# Designing a minibinder against a DUF4259 protein

Our target is a DUF4259 domain-containing protein from Actinomycetes, and the sequence may cover just one domain of it. The site spans helices and loops, where aromatic and aliphatic side chains lie among many acidic ones.

Here is the target: MGAWGSGPFENDGAGDLIASIGHGDFTFESAEWAFEDDYLEVDGGQIAVALLELVLIVRADRKRDPAVEELALDAFADALTSERLTWLIEMVERTIASTDSELFELWDEQGPEELAAWRIPVVDGLEDLRVLSV

And here is our 80-residue starting binder: SLREEAISAARELRSRVSDEKAKKLIDRLIRIFEGNENFSISFVLRMLRRLERKVDKGVEEEKLERFLELAIRYLESRAQ

Computed backbone of the complex, before any changes:
Amino acid sequence: MGAWGSGPFENDGAGDLIASIGHGDFTFESAEWAFEDDYLEVDGGQIAVALLELVLIVRADRKRDPAVEELALDAFADALTSERLTWLIEMVERTIASTDSELFELWDEQGPEELAAWRIPVVDGLEDLRVLSV
Amino acid sequence: SLREEAISAARELRSRVSDEKAKKLIDRLIRIFEGNENFSISFVLRMLRRLERKVDKGVEEEKLERFLELAIRYLESRAQ
């Protein structure tokens, strides 16, 4: 599964999410397929991390990444509910777990510096998301 | 219709696969094509790629390729 950096939008899963939002056909229900198995495949992990960053952009004044600078996010922001934020917390937790996450496994295979470079910013963002969900 | 042909091909493929995760994914694709679930074209294309990885091509290659062709053509018609 294609990735060219450790940033939240530097991968193909995020690209598909951005395209979905840009086409106006994104719904949280349309993303659920990626998370249905107990083993989280890499594209599910990529989508979860990208969703986290988008939520922080619209709800926590996070600077827009250049990759999404021109993306219209009003509909995405209007779709956020407490239930969806709680769901996303759970999906990000699955993504960064050392078991049953293909994305974790792939970064872990690169070594501890690469894993940390990917994982630490996600953990920090997850803490911010938890504050928003209360 | 192209929609109905894609659904029929999905059902044929479903009857041939043994992988329970592949069956589950096919069932979701059928509901999407029937209009019973909301969908994103980009995510359905990603689902098709995941399905392709799960199906044993040595046995089901013809049915898989027929379904993928019809599904992609249907999605392209929706994108216009």
């Amino acid at each position: 599964m294609g990735a060219w950096g450790s940033g939240p939008f530097e991968n193909d899963g995020a690209g598909d999410l951005i395209a979905s939002i840009g086409h106006g056909d994104f719904t949280f229900e349309s993303a659920e397929w990626a998370f249905e198995d107990d083993y989280l495949e890499v594209d599910g992990g990529q989508i979860a991390v990208a969703l986290l960053e988008l939520v922080l952009i619209v709800r926590a004044d996070r600077k827009r990444d250049p990759a999404v600078e021109e993306l219209a996010l009003d509909a995405f922001a209007d779709a956020l509910t407490s239930e969806r934020l709680t769901w996303l917390i759970e999906m990000v937790e699955r993504t960064i777990a050392s078991t049953d996450s293909e994305l974790f496994e792939l970064w872990d295979e690169q070594g501890p510096e690469e894993l940390a470079a990917w994982r630490i910013p996600v953990v920090d963002g997850l803490e911010d998301l938890r504050v928003l969900s209360v | 219709s192209l929609r109905e042909e894609a659904i029929s091909a999905a059902r044929e493929l479903r009857s041939r696969v043994s992988d329970e995760k592949a069956k589950k994914l096919i069932d979701r694709l059928i509901r999407i094509f029937e209009g019973n679930e909301n969908f994103s074209i980009s995510f359905v294309l990603r689902m098709l790629r995941r399905l392709e990885r799960k199906v044993d091509k040595g046995v089901e290659e013809e049915k898989l390729e027929r379904f993928l062709e019809l599904a992609i053509r249907y999605l392209e018609s929706r994108a216009q």

Every structure and binding effect we discuss is computed, and none is measured.

At the start, the binder meets the target mainly through helix 3, with help from helix 2 and the loop between them. Each trial is compared with the best design so far, which we call the reference. Substitutions are always in the binder, and the residues they contact are the target's.

## Trial 1: R28V

We begin on helix 2, where R28 forms salt bridges with E32 and E36, hydrogen-bonds to the E29 backbone and packs against W33. We make it valine.

The variant is far less likely to bind, by the model, and has no reliable pose. Valine probably lacks both the reach and the charge to serve this acidic patch.

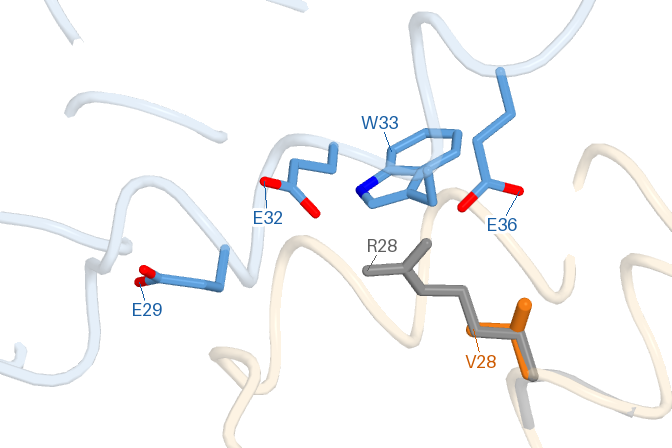
R28V overlaid on the reference pose near E29, E32, W33 and E36, with the old side chain gray, the new one orange and target residues blue. Dashes in these pictures mark polar contacts in a single prediction; only those that persist from model to model count as bonds in the text.

## Trial 2: R50Y

On helix 3, R50 lies against W33 and pairs with E41 and D43. Suppose we put tyrosine there.

The predicted effect is strongly negative, and the binder cannot be placed with confidence. Tyrosine gives up the salt bridges, and its broad, rigid ring may fit poorly beside W33.

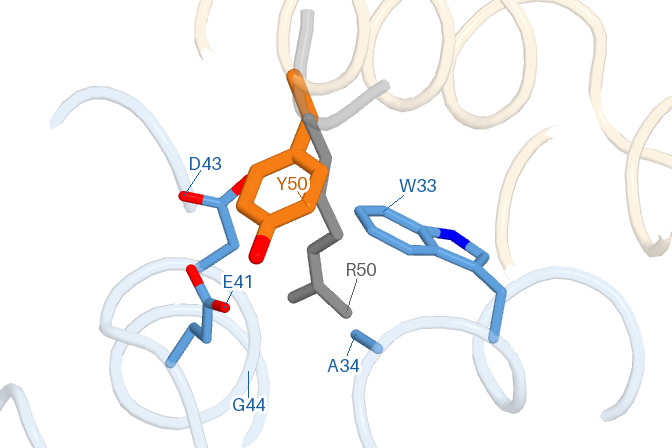
R50Y with target residues W33, A34, E41, D43 and G44.

## Trial 3: E37P, F43S and R53K

The binder's loop residue E37, which has no steady contact, becomes proline. On helix 3, F43, nestled among D16, L17, F26, S30, A31, W33 and I47, becomes serine, and R53, which grazes D43, becomes lysine.

The modelled interaction gets much weaker, with no dependable pose. Emptying the pocket around F43 is a plausible cause, but we cannot separate the three substitutions.

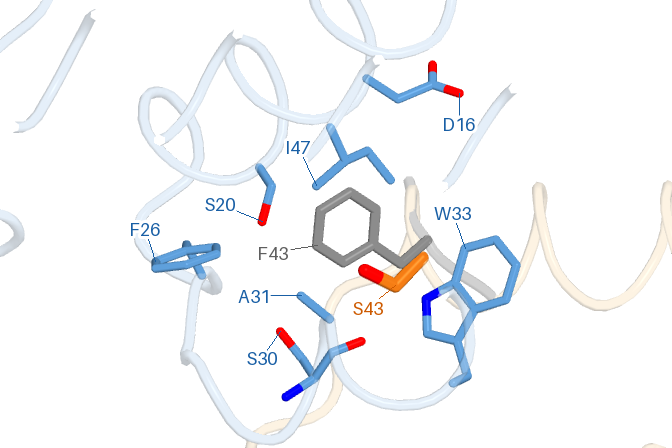
F43S overlaid on the reference pose, among residues including F26, A31, W33 and I47.

## Trial 4: K21H

Back on helix 2, K21 only brushes the target's D37. We swap in histidine, which is shorter and mostly neutral.

By the model, binding becomes far less likely, and no convincing pose emerges. So faint a contact does not explain so large a loss.

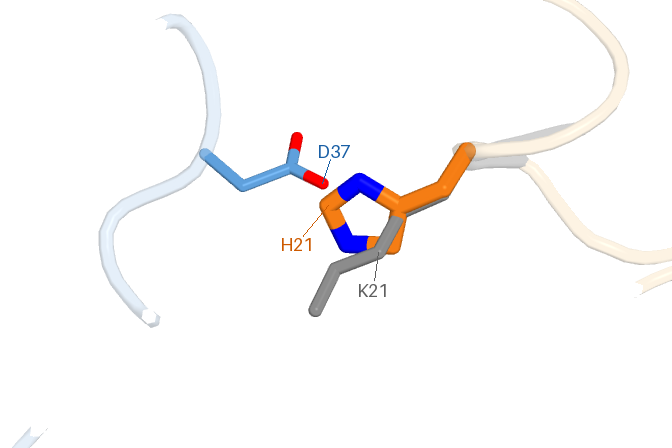
K21H overlaid on the reference pose, beside D37.

## Trial 5: F43R

Now we change F43 alone, putting arginine into its largely hydrophobic pocket, which has the acidic D16 alongside.

This has a large negative predicted effect and leaves the pose uncertain. Arginine probably cannot match the phenyl ring's fit against L17, F26, W33 and I47, and burying a charge is costly.

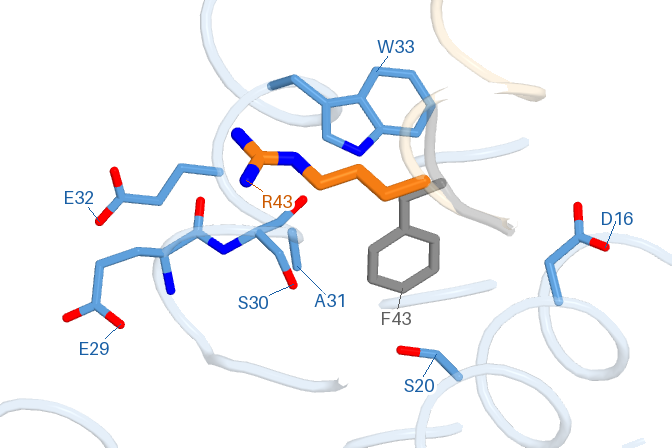
F43R overlaid on the reference pose, near D16, S30, A31 and W33.

## Trial 6: R53H

R53, on helix 3, makes only glancing contact with D43. Here it becomes histidine.

We get a much weaker modelled interaction and no trustworthy placement. Positive charge near the acidic surface may matter, though the contacts themselves offer little explanation.

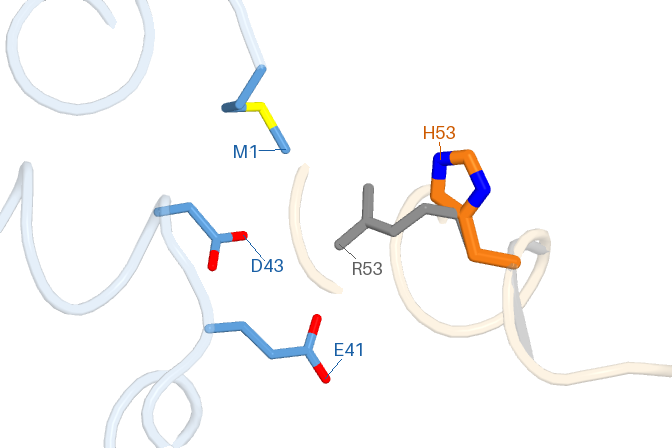
R53H overlaid on the reference pose, with M1, E41 and D43.

## Trial 7: K24S

K24 sits on helix 2, just within reach of the target's D37. We shorten it to serine.

The predicted effect is about neutral, so the starting design remains the reference. S24 grazes E36 instead, suggesting that the lysine contributes little in this design.

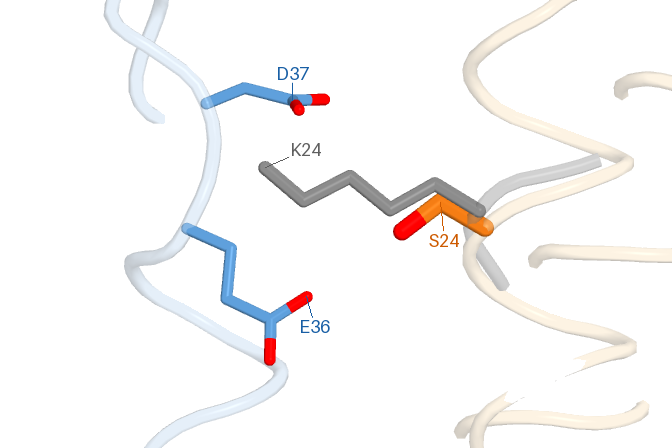
K24S with target residues E36 and D37.

## Trial 8: R28E

We return to R28, the partner of E32 and E36, and reverse its charge with glutamate.

This binder is much less likely to bind, by the model, which finds no settled pose. As with valine, the arginine's salt bridges cannot form, and glutamate probably adds repulsion.

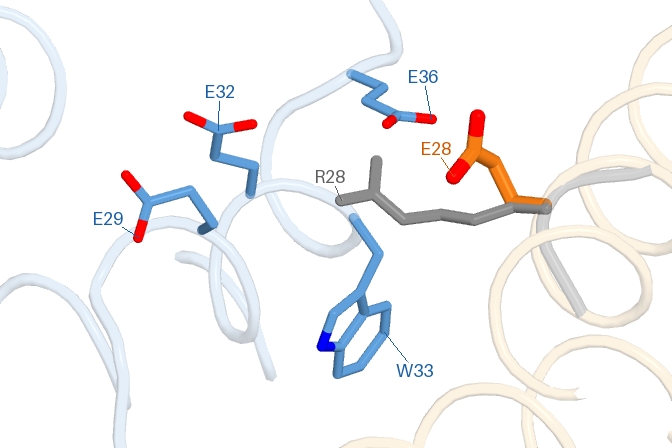
R28E overlaid on the reference pose, near E29, E32, W33 and E36.

## Trial 9: R50I

Next we replace R50, with its packing on W33 and its salt bridges to E41 and D43, by isoleucine.

The modelled interaction gets stronger, and this becomes the reference. I50 still packs against W33. Elsewhere, the binder's K21 now pairs with E41, and its S42 hydrogen-bonds to the backbone at D16 and S20. Compact isoleucine may let the binder settle where tyrosine does not, with K21 making up for some lost charge pairing.

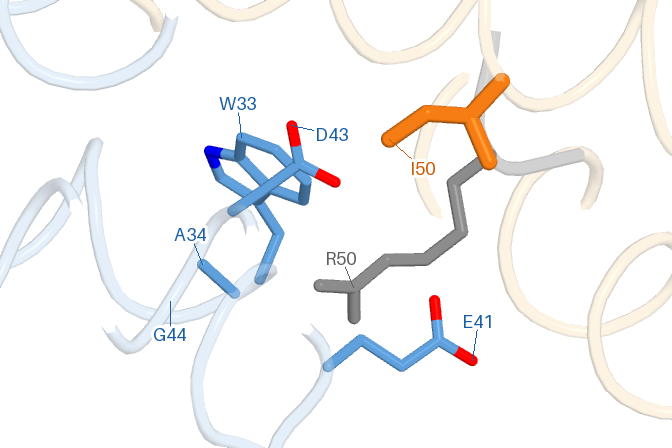
R50I with target residues W33, A34, E41, D43 and G44.

## Trial 10: K24E

In the new reference, K24 forms a salt bridge with the target's D37. We change it to glutamate.

The predicted effect is sharply negative. The binder adopts another pose, in which E24 has no steady contact. Since neutral serine is tolerated in the starting design, repulsion from the target's acids is a likely reason.

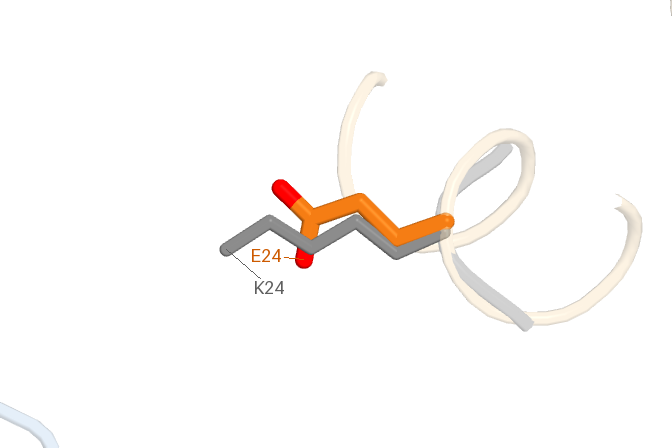
K24E with the earlier binder overlaid on the variant's pose, and no target residue near enough to draw.

## Trial 11: F43W

What about another aromatic at position 43? We exchange the phenylalanine packed among L17, F26, W33 and I47 for tryptophan.

By the model, the variant is far less likely to bind, and its pose is unresolved. The larger ring probably overfills the pocket. Taken with arginine, this suggests that both shape and hydrophobicity matter.

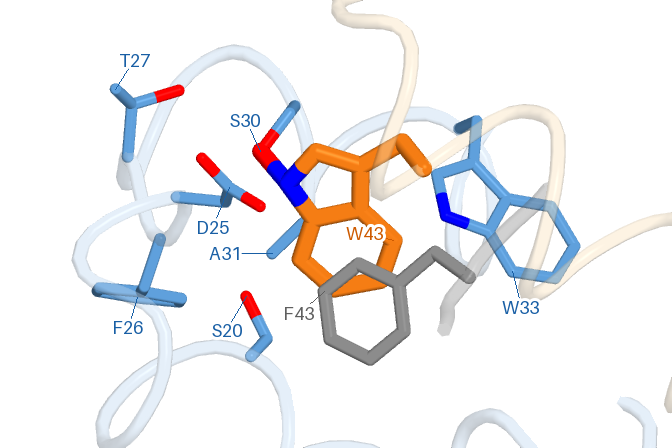
F43W among target residues including F26, S30, A31 and W33.

## Trial 12: K21L, F39Y and M47L

K21, paired with E41, becomes leucine. In the loop, F39, lightly touching D25 and S30, becomes tyrosine. On helix 3, M47, resting against W33, becomes leucine.

Together they weaken the modelled interaction greatly. The binder shifts, with L21 against R59, L47 against V131 and Y39 lacking a steady partner. Losing the contacts with E41 and W33 may contribute, but no single substitution can be blamed.

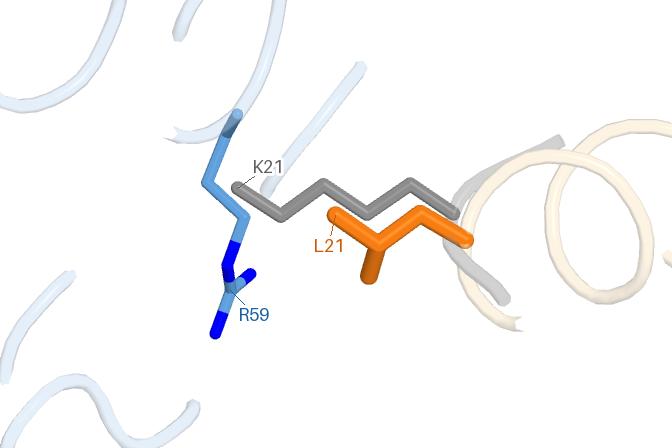
K21L beside R59, with the earlier binder overlaid on the variant's pose.

## Trial 13: S42Y

S42, early in helix 3, touches D16 and hydrogen-bonds to the backbone at D16 and S20. We enlarge it to tyrosine.

The predicted effect is positive, and we carry Y42 forward. The backbone hydrogen bonds go, but the ring lies against A19, S20 and H23. Covering more of this target helix probably outweighs their loss.

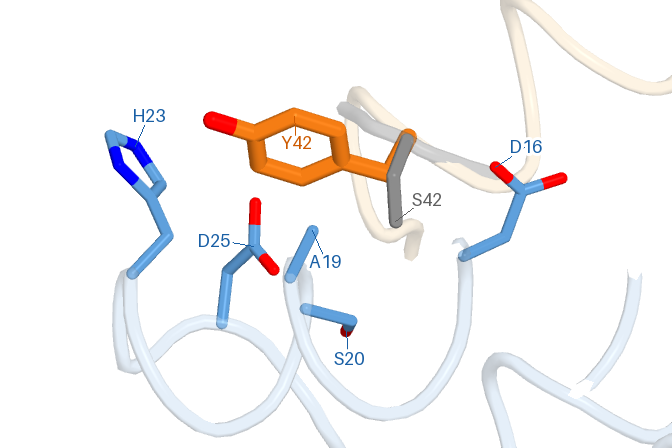
S42Y with target residues D16, A19, S20, H23 and D25.

## Trial 14: F39Y

Now F39, the loop residue skimming D25 and S30, becomes tyrosine on its own.

This design is more likely to bind, by the model, and takes over as the reference. Y39 touches the same residues just as lightly, so the contacts do not explain the gain. It does make the leucines the likelier trouble in trial 12, although the background has changed.

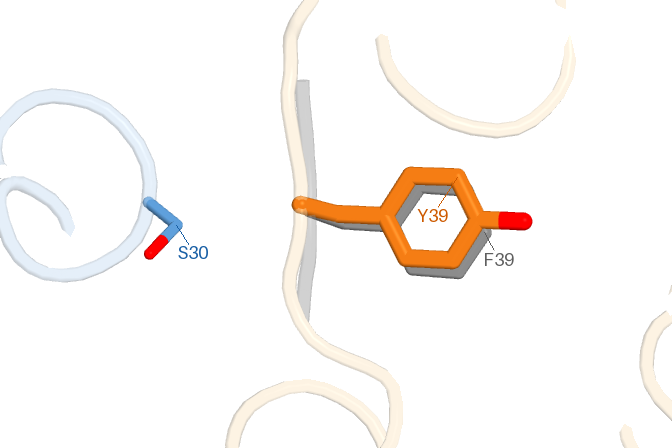
F39Y beside target residue S30.

## Trial 15: R28K, R31F and R46F

R28, now packed on W33 and paired with E36, becomes lysine. Its helix 2 neighbour R31, with no steady contact, becomes phenylalanine. So does R46 on helix 3, which packs against D16 and W33 and forms a salt bridge with D16.

The modelled interaction becomes far weaker, without a credible pose. Removing two positive charges against an acidic target may be responsible, but lysine could also be a poor stand-in at 28.

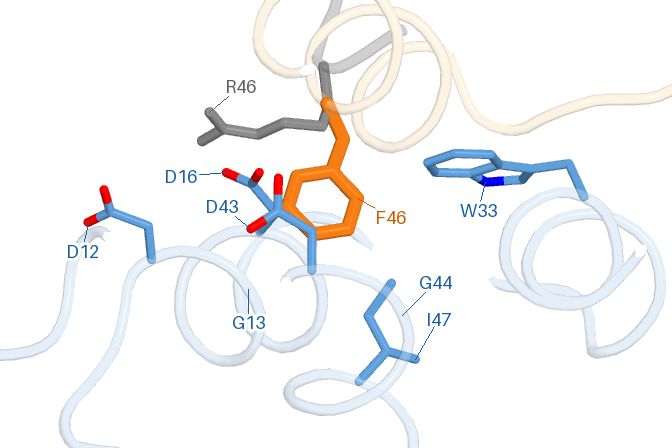
R46F among target residues including D12, D16, W33 and D43.

## Trial 16: K21N

In the present reference, K21 packs against E41. We try asparagine.

The predicted effect is negative, and we keep the reference. N21 lies against the target's D37 instead. In this background, a short, neutral side chain may be less useful than a lysine that reaches E41.

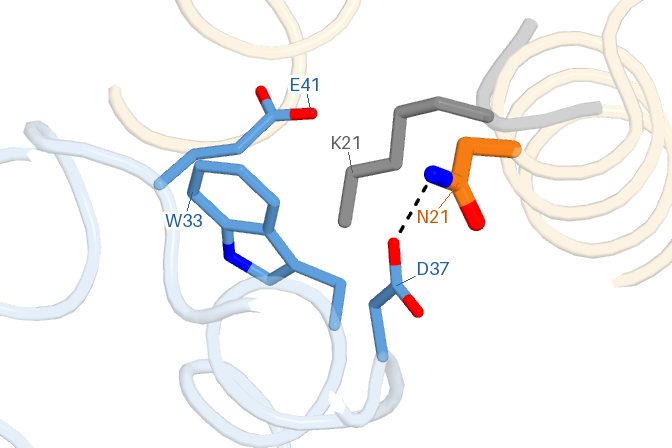
K21N with target residues W33, D37 and E41.

## Trial 17: K21N, R46K and I50R

K21, against E41, again becomes asparagine. R46, paired with D16 and touching W33, becomes lysine. I50, now packed on W33 and D43, returns to arginine.

The modelled interaction strengthens, giving us a new reference. N21 rests on D37, and K46 preserves the contacts with D16 and W33. R50 pairs with E41 and D43, packs against W33 and A34, and hydrogen-bonds to their backbone. The binder's R53 and K54 gain salt bridges to E41 and D37 respectively, while its S40 and I41 lose hydrogen bonds to D25.

Why might N21 be acceptable now? Perhaps helix 3 takes over E41, making lysine at 21 dispensable. The gain belongs to the combination, however, and we cannot credit one substitution.

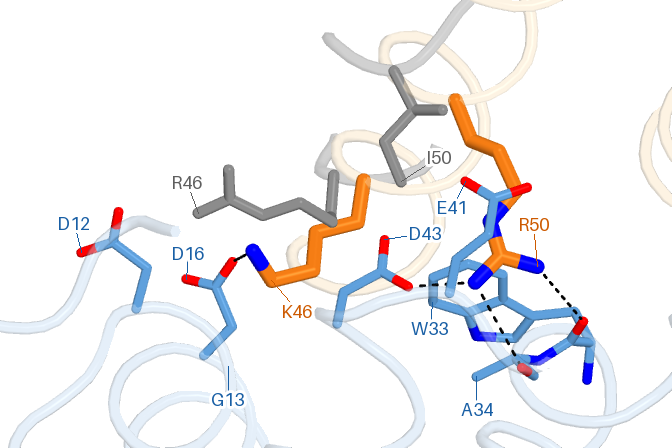
I50R and R46K with target residues including D16, W33, A34, E41 and D43.

## What this target wants

The design from trial 17 is the best overall: SLREEAISAARELRSRVSDENAKKLIDRLIRIFEGNENYSIYFVLKMLRRLERKVDKGVEEEKLERFLELAIRYLESRAQ

It carries K21N, F39Y, S42Y and R46K, with position 50 back at arginine. By the model, it is far more likely to bind than the starting design, and its interface is confidently predicted.

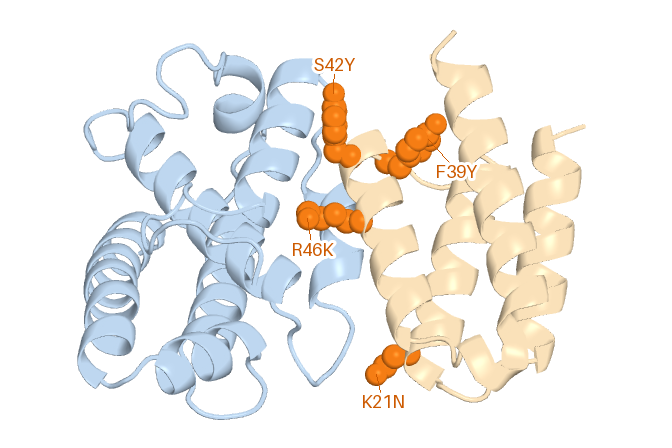
The final complex, with the target pale blue, the binder pale orange and side chains that differ from the start as orange spheres.

The predictions favor a snug hydrophobic centre flanked by positive charge. On the binder, they favor phenylalanine at 43 in the pocket formed by the target's L17, F26, W33 and I47, and tyrosine at 42 against A19, S20 and H23. Tyrosine at 39 also helps, for unclear reasons. The target's W33 is a shared platform for binder positions 28, 43, 46, 47 and 50.

Around that centre, they favor arginine at 28 for E36, a basic residue at 46 for D16, and R50, R53 and K54 facing the target's D37, E41 and D43. Positions 21 and 50 depend on context: isoleucine at 50 is preferred in the starting background, while arginine there and asparagine at 21 come out ahead together with K46.

Finally, the predictions argue against glutamate at 24 or 28, valine at 28, histidine at 21 or 53, tyrosine at 50, and a charged or larger side chain at 43.